Scientist: The target is small ribosomal subunit protein bS16 from Lactobacillus acidophilus: MSVKIRMHRAGAKRKPFYRIVVADSRMPRDGRFIEQVGYYNPVSQPKELKLDEDKIFEWLQKGAQPSDTVRSLLSGAGLMAKLHDAKYNK

The starting nanobody is: QLQLVESGGGLVQAGGSMRLSCAASRNIGDYDMGWHRQAPGKQRELVAKIFDDIVIYADSVKGRFTISRDNTKNTVYLQMNSLKVEDTAVYYCAARLTFDFPEYWGQGTQVTVSS

Predicted structure:
């Protein structure tokens, strides 16, 4: 499967802001994507995260692979635990 | 086991502010901490979550509520500003470890916003 959930950089040159997107792994990291499923602002204090959990959950069940950074955010938000529960009788 | 006790709720007029506290019985540094609320006749909903230095807010409270924590005091806070009648609910503190699936819940504290 060639679909990934990864960071898509937006915002200003010195003010990074990331869209969290579902994209074909063959596309450039900051190029076209299938759909946006959240955002991450790493420069706010505290850092701000927004996740469309229903969409992300559906894509994960279809085999989309999160990048290491996205995986860490999903784990902290509890979505990886939810996916595990769904696989093993939850 | 982890015990959570909420405090700070009560009656407040619309447009007002209130701060909730959640005292934990032990160190909370490894826990994902959050605030949920349940209005009468509605399902419990996430209000805010904090893990490491990252926060998540429900759209309905973004810009008005602020979650924070002080690990040295084992306490999580919810600062609620510009309160609306629809914020009326019982507010619950919750905690969860990433590798351990039990969620721990406080008893709840009532927040009532009058018009």
């Amino acid at each position: 499967m060639s679909v990934k959930i990864r960071m898509h950089r937006a915002g200003a040159k010195r003010k990074p802001f990331y869209r969290i997107v579902v994209a074909d792994s063959r596309m450039p990291r900051d190029g076209r994507f299938i759909e946006q499923v959240g955002y991450y602002n790493p420069v706010s204090q505290p850092k701000e995260l927004k996740l469309d959990e229903d969409k992300i959950f559906e894509w994960l069940q279809k085999g989309a692979q999160p990048s290491d950074t996205v995986r860490s955010l999903l784990s902290g938000a509890g979505l990886m635990a939810k996916l595990h529960d769904a696989k093993y009788n939850k | 086991q982890l015990q959570l006790v909420e405090s700070g709720g009560g009656l407040v007029q619309a447009g007002g502010s209130m701060r909730l506290s959640c005292a934990a019985s032990r160190n909370i540094g490894d826990y994902d901490m959050g605030w949920h609320r349940q209005a009468p006749g509605k399902q419990r909903e996430l209000v805010a979550k904090i893990f490491d230095d990252i926060v998540i807010y429900a759209d309905s409270v973004k810009g008005r509520f602020t979650i924070s924590r002080d690990n040295t005091k084992n306490t999580v806070y919810l600062q609620m500003n510009s309160l609306k009648v629809e914020d009326t609910a019982v507010y619950y503190c919750a905690a969860r470890l990433t590798f351990d699936f039990p969620e721990y819940w406080g008893q709840g504290t009532q927040v009532t916003v009058s018009s």

All structures and outcomes here are model predictions, untested by experiment.

The first trial makes F51A and D53A in the binder's CDR2, numbering sequentially along the chain. What happens?

Colleague: A large predicted loss. In the starting design, F51 rests against target L49, G76 and A77, while D53 forms a salt bridge and a backbone hydrogen bond with target K47. With both alanines, the model finds no reliable placement. Losing the ring, the charge or both could be responsible.

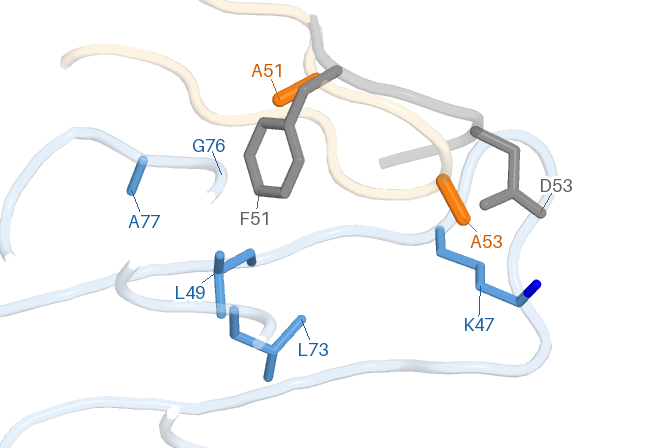
F51A and D53A overlaid on the earlier pose near target K47, L49, G76 and A77, with old side chains gray, new ones orange and target residues blue. Dashes in these pictures mark polar contacts in a single prediction; the description keeps to bonds found in a majority of the models.

Scientist: What about D53Y with V55E, in the same loop?

Colleague: The calculation strongly disfavors them, so the start remains the working design. V55 touches target P46 and pairs its backbone with target K47 and L49, as neighboring strands do. The variant has no dependable pose. Tyrosine removes the charge facing K47, and glutamate may suit a strand less well than valine.

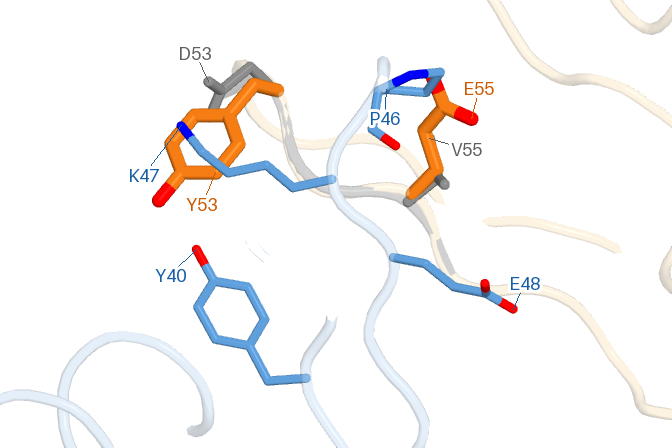
D53Y and V55E overlaid on the earlier pose, with target Y40, P46, K47 and E48.

Scientist: How do F99T and D100S in CDR3 fare?

Colleague: They give a predicted gain, and both enter the working design. Small polar side chains replace an aromatic ring and a negative charge. Neither position keeps a steady contact with the target before or after, so the contacts don't explain the improvement.

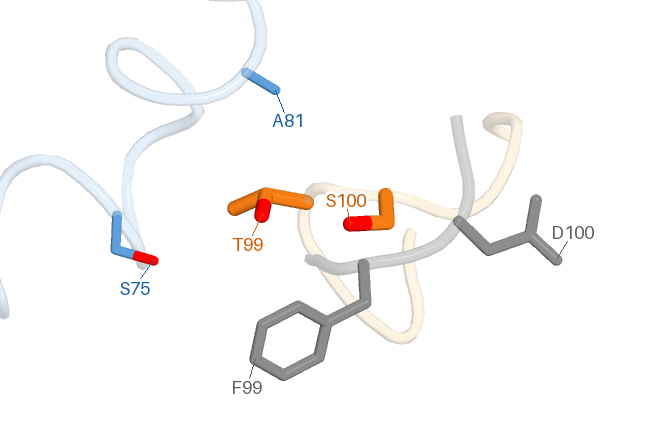
F99T and D100S with target S75 and A81.

Scientist: On that background, what do D53Q and V55E do?

Colleague: That variant is far less likely to bind, by the model, and cannot be placed with confidence. Glutamine can hydrogen-bond but cannot replace D53's salt bridge to target K47. Glutamate again puts a charge where valine meets target P46, and either substitution could be the problem.

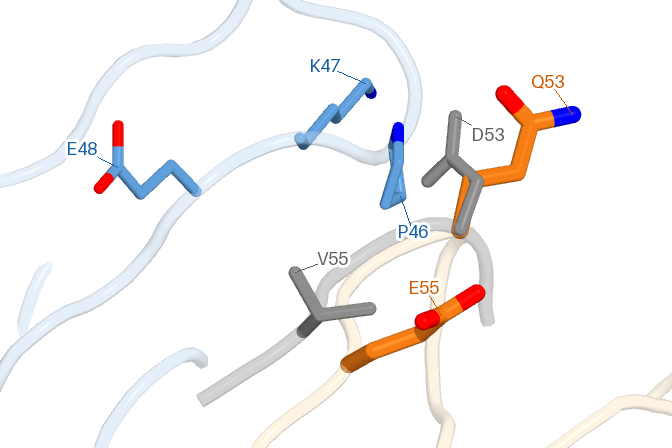
D53Q and V55E beside target P46, K47 and E48.

Scientist: And positive charges in CDR2, with F51K and V55R?

Colleague: The predicted loss is large. F51 and V55 lie against uncharged parts of the target, including L49 and P46 respectively. Burying charges there is probably costly, though the variant yields no trustworthy complex in which to check that.

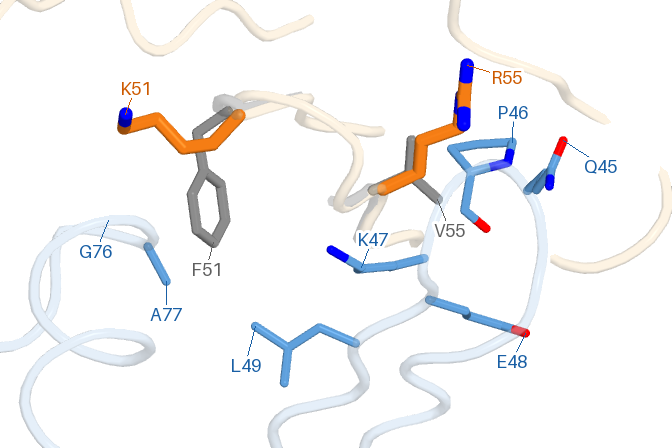
F51K and V55R overlaid on the earlier pose, with target P46, K47, L49, G76 and A77.

Scientist: The next trial pairs I54M in CDR2 with T99N in CDR3. How does it compare?

Colleague: It is heavily disfavored by the calculation, with no settled pose. I54 nestles against target Y40, K47 and L49, whereas T99 has no lasting partner. That makes methionine the likelier culprit, perhaps because it is more flexible than branched isoleucine, but the pair doesn't isolate it.

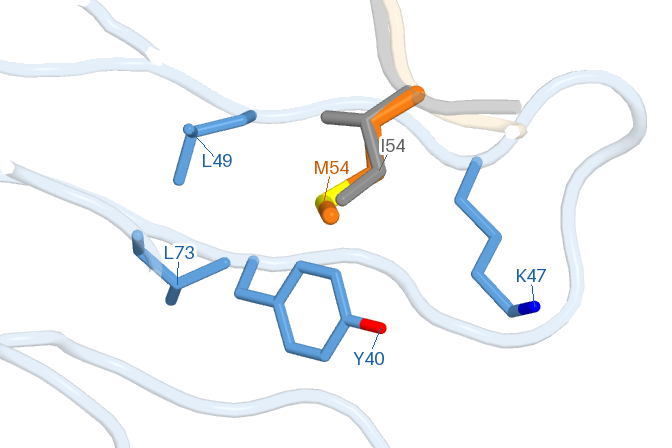
I54M among target Y40, K47, L49 and L73.

Scientist: What if those positions take I54F and T99H?

Colleague: Another large predicted loss, and the binder's position is again uncertain. Phenylalanine keeps position 54 hydrophobic, but its flat ring may not fit where isoleucine meets target Y40 and L49. The histidine could also contribute.

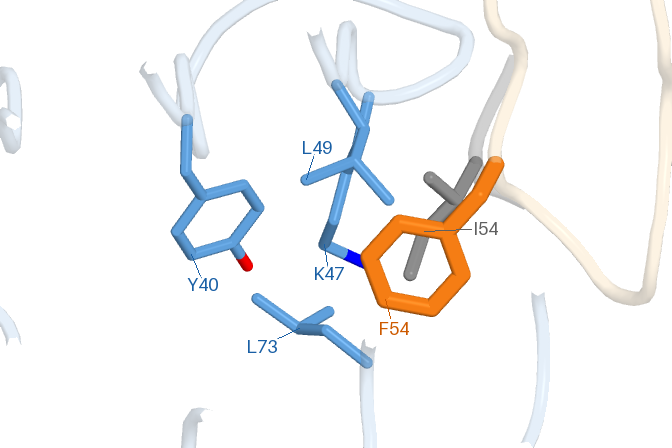
I54F with target Y40, K47, L49 and L73.

Scientist: How about I56L in CDR2, together with T99N?

Colleague: This design is more likely to bind, by the model, and both substitutions carry forward. I56 contacts target L49 and A77; leucine keeps L49 and reaches target L51 in place of A77. Binder F51 also trades A77 for target L73, and N99 just grazes target S75. Leucine's different branching may fit this hydrophobic patch better, though the credit can't be divided. Since N99 is tolerated here, I54M looks more responsible for the loss in its own trial.

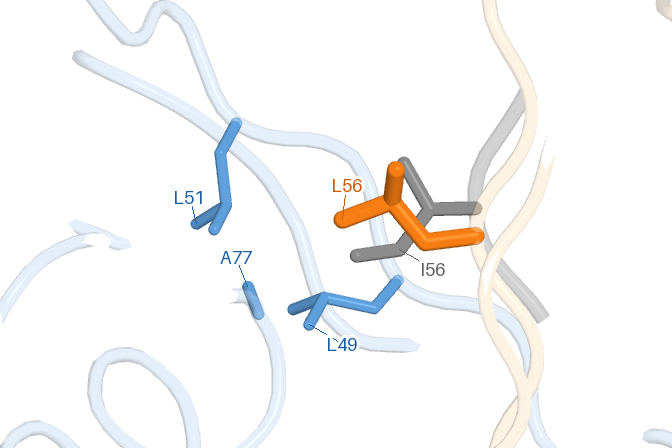
I56L beside target L49, L51 and A77.

Scientist: What comes of I54W with L56I?

Colleague: The calculation disfavors the pair by a wide margin and gives no reliable arrangement. L56I gives up the leucine touching target L49 and L51, but earlier designs dock with isoleucine there. Suspicion therefore falls mainly on tryptophan, which may be too bulky for I54's place beside target Y40 and K47.

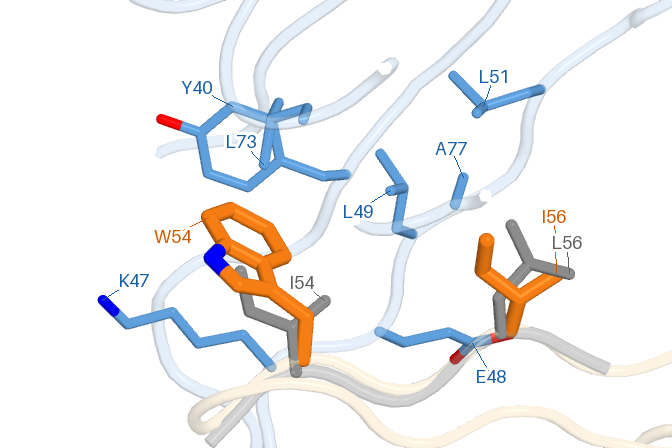
I54W and L56I with target Y40, K47, L49, L51 and A77.

Scientist: And D32H in CDR1, combined with I54Y?

Colleague: By the model, binding becomes much less likely. In the working design, D32 sits against target G76 and I54 against the target's strands; the variant has no convincing pose. This fits a poor tolerance for rings at 54, although histidine's effect can't be separated out.

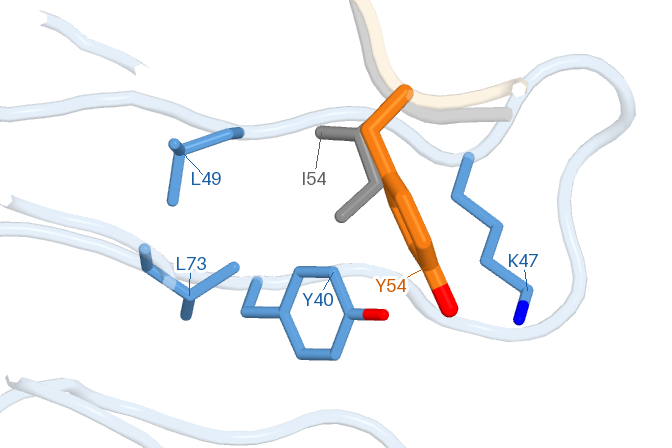
I54Y overlaid on the earlier pose, with target Y40, K47, L49 and L73.

Scientist: How does CDR2 respond to D53T and V55W?

Colleague: With a large predicted loss, leaving the working design unchanged. Threonine generally suits strands, but it has no charge to offer target K47. Tryptophan is much larger than valine and might crowd target P46 or disturb the backbone pairing with target K47 and L49. Both ideas remain inferences, because the model cannot settle on a complex.

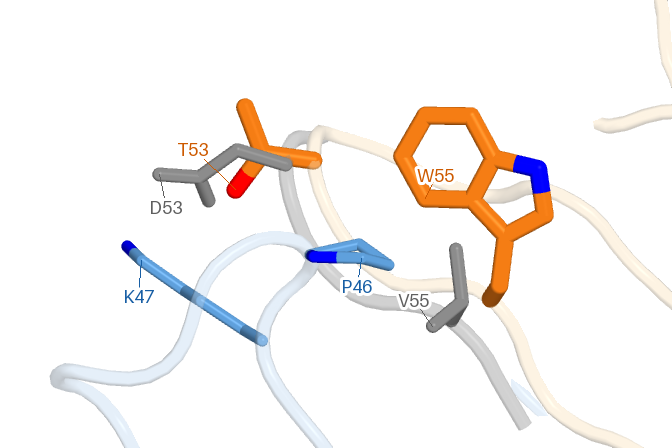
D53T and V55W beside target P46 and K47.

Scientist: What do D32T and F51W give?

Colleague: A predicted gain, so both join the working design. Where D32 simply touches target G76, T32 hydrogen-bonds to its backbone. W51 keeps target L49 and G76 and contacts A77 instead of L73. Elsewhere, binder F101 picks up target D85, while I54 loses target Y40. The new hydrogen bond and a broader ring over the nonpolar patch could each help, but neither is tried alone.

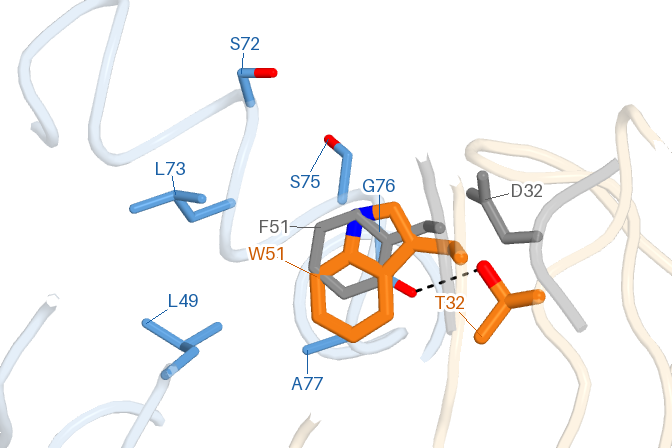
D32T and F51W with target L49, L73, G76 and A77.

Scientist: What is the effect of V55M in CDR2 with R96N in CDR3?

Colleague: The pair is strongly disfavored by the calculation. M55 retains valine's contact with target P46 and its backbone pairing, and also touches target E48. R96 hydrogen-bonds to the backbone of target G76, whereas the shorter asparagine finds no steady partner, and binder T32 loses its bond to G76 too. Binder N99 gains hydrogen bonds to target S75 and A81, and binder F101 meets target K82, but these additions evidently don't compensate. The lost bonds to G76 are a plausible cause, although methionine may carry its own cost in a strand.

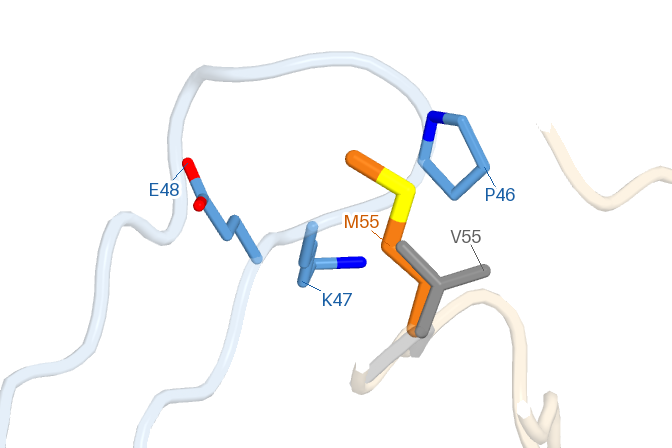
V55M beside target P46, K47 and E48.

Scientist: And I54R together with R96Y?

Colleague: That design is much less likely to bind, by the model. In the working design, I54 leans on target K47, so arginine would bring two positive charges together. Tyrosine at 96 may be unable to reproduce arginine's hydrogen bond to target G76. With no dependable pose, neither explanation can be singled out.

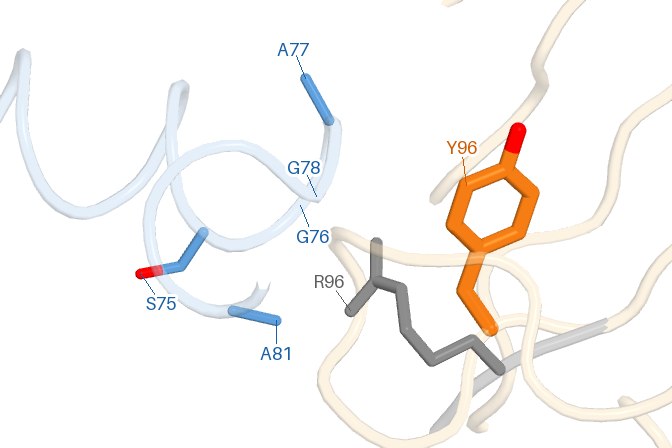
R96Y overlaid on the earlier pose, with target S75, G76, A77, G78 and A81.

Scientist: How do L56N in CDR2 and F101W in CDR3 compare with the working design?

Colleague: They bring a predicted loss, smaller than the other losses, and neither is kept. N56 hydrogen-bonds to the backbone of target L49 but gives up leucine's packing against target L49 and L51. W101 touches the same target helix residues as F101, namely A81, H84 and D85. The contacts suggest that a hydrogen bond is a poor trade for hydrophobic packing at 56, though the larger ring at 101 may also matter.

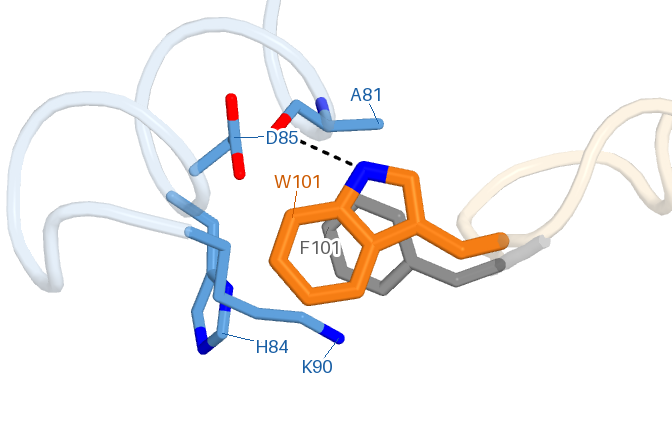
F101W with target A81, H84, D85 and K90.

Scientist: What about I54S with F101N?

Colleague: The calculation disfavors them heavily. Small polar groups replace the isoleucine against target K47 and the ring against target A81, H84 and D85, and no reliable placement emerges. Removing nonpolar surface at two separate sites probably weakens the packing, but their shares can't be told apart.

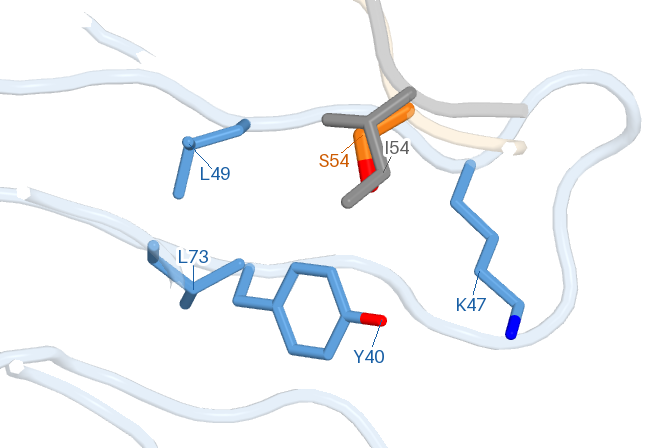
I54S with target Y40, K47, L49 and L73.

Scientist: Which design comes out best overall?

Colleague: The one carrying D32T, F51W, I56L, F99N and D100S relative to the start. By the model, it is far more likely to bind than the starting nanobody, and its interface is predicted with confidence. Its sequence is: QLQLVESGGGLVQAGGSMRLSCAASRNIGDYTMGWHRQAPGKQRELVAKIWDDIVLYADSVKGRFTISRDNTKNTVYLQMNSLKVEDTAVYYCAARLTNSFPEYWGQGTQVTVSS

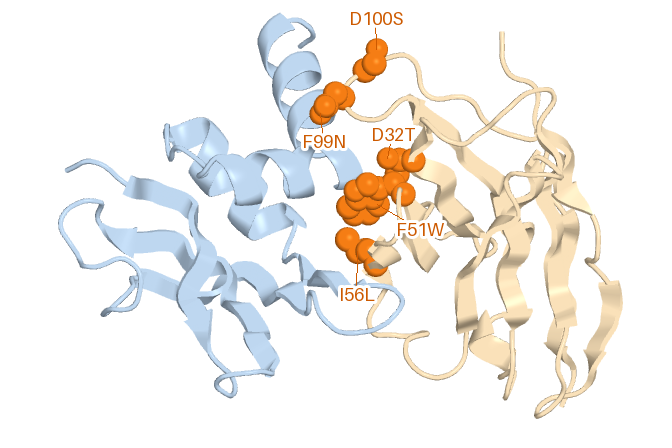
The whole final complex, with the target pale blue, the binder pale orange and the side chains that differ from the start as orange spheres.

Scientist: So what does this target want from a binder?

Colleague: The predictions favor a CDR2 that pairs its backbone with the target strand at K47 and L49. That segment does best with aspartate at 53, facing the charge of K47, and branched nonpolar isoleucine and valine at 54 and 55. On either side, the favored design has tryptophan at 51 over target L49, G76 and A77, and leucine at 56 against target L49 and L51.

Polar contacts surround this core. Binder T32 and R96 hydrogen-bond to the backbone of target G76, binder K49 to the backbone of target A77, and binder N99 to target S75. Binder F101 lays an aromatic ring against target A81, H84 and D85. The framework's D59 and K62 form salt bridges with target K50 and E48, respectively, though no trial probes them.

The calculation disfavors variants that remove the charge at 53, put alanine or lysine at 51, make 56 polar or give up R96. It also disfavors every variant that replaces I54 or V55, even with another hydrophobic residue, so shape seems to matter there. Because the substitutions come in pairs, each preference for a single position remains an inference from the predictions.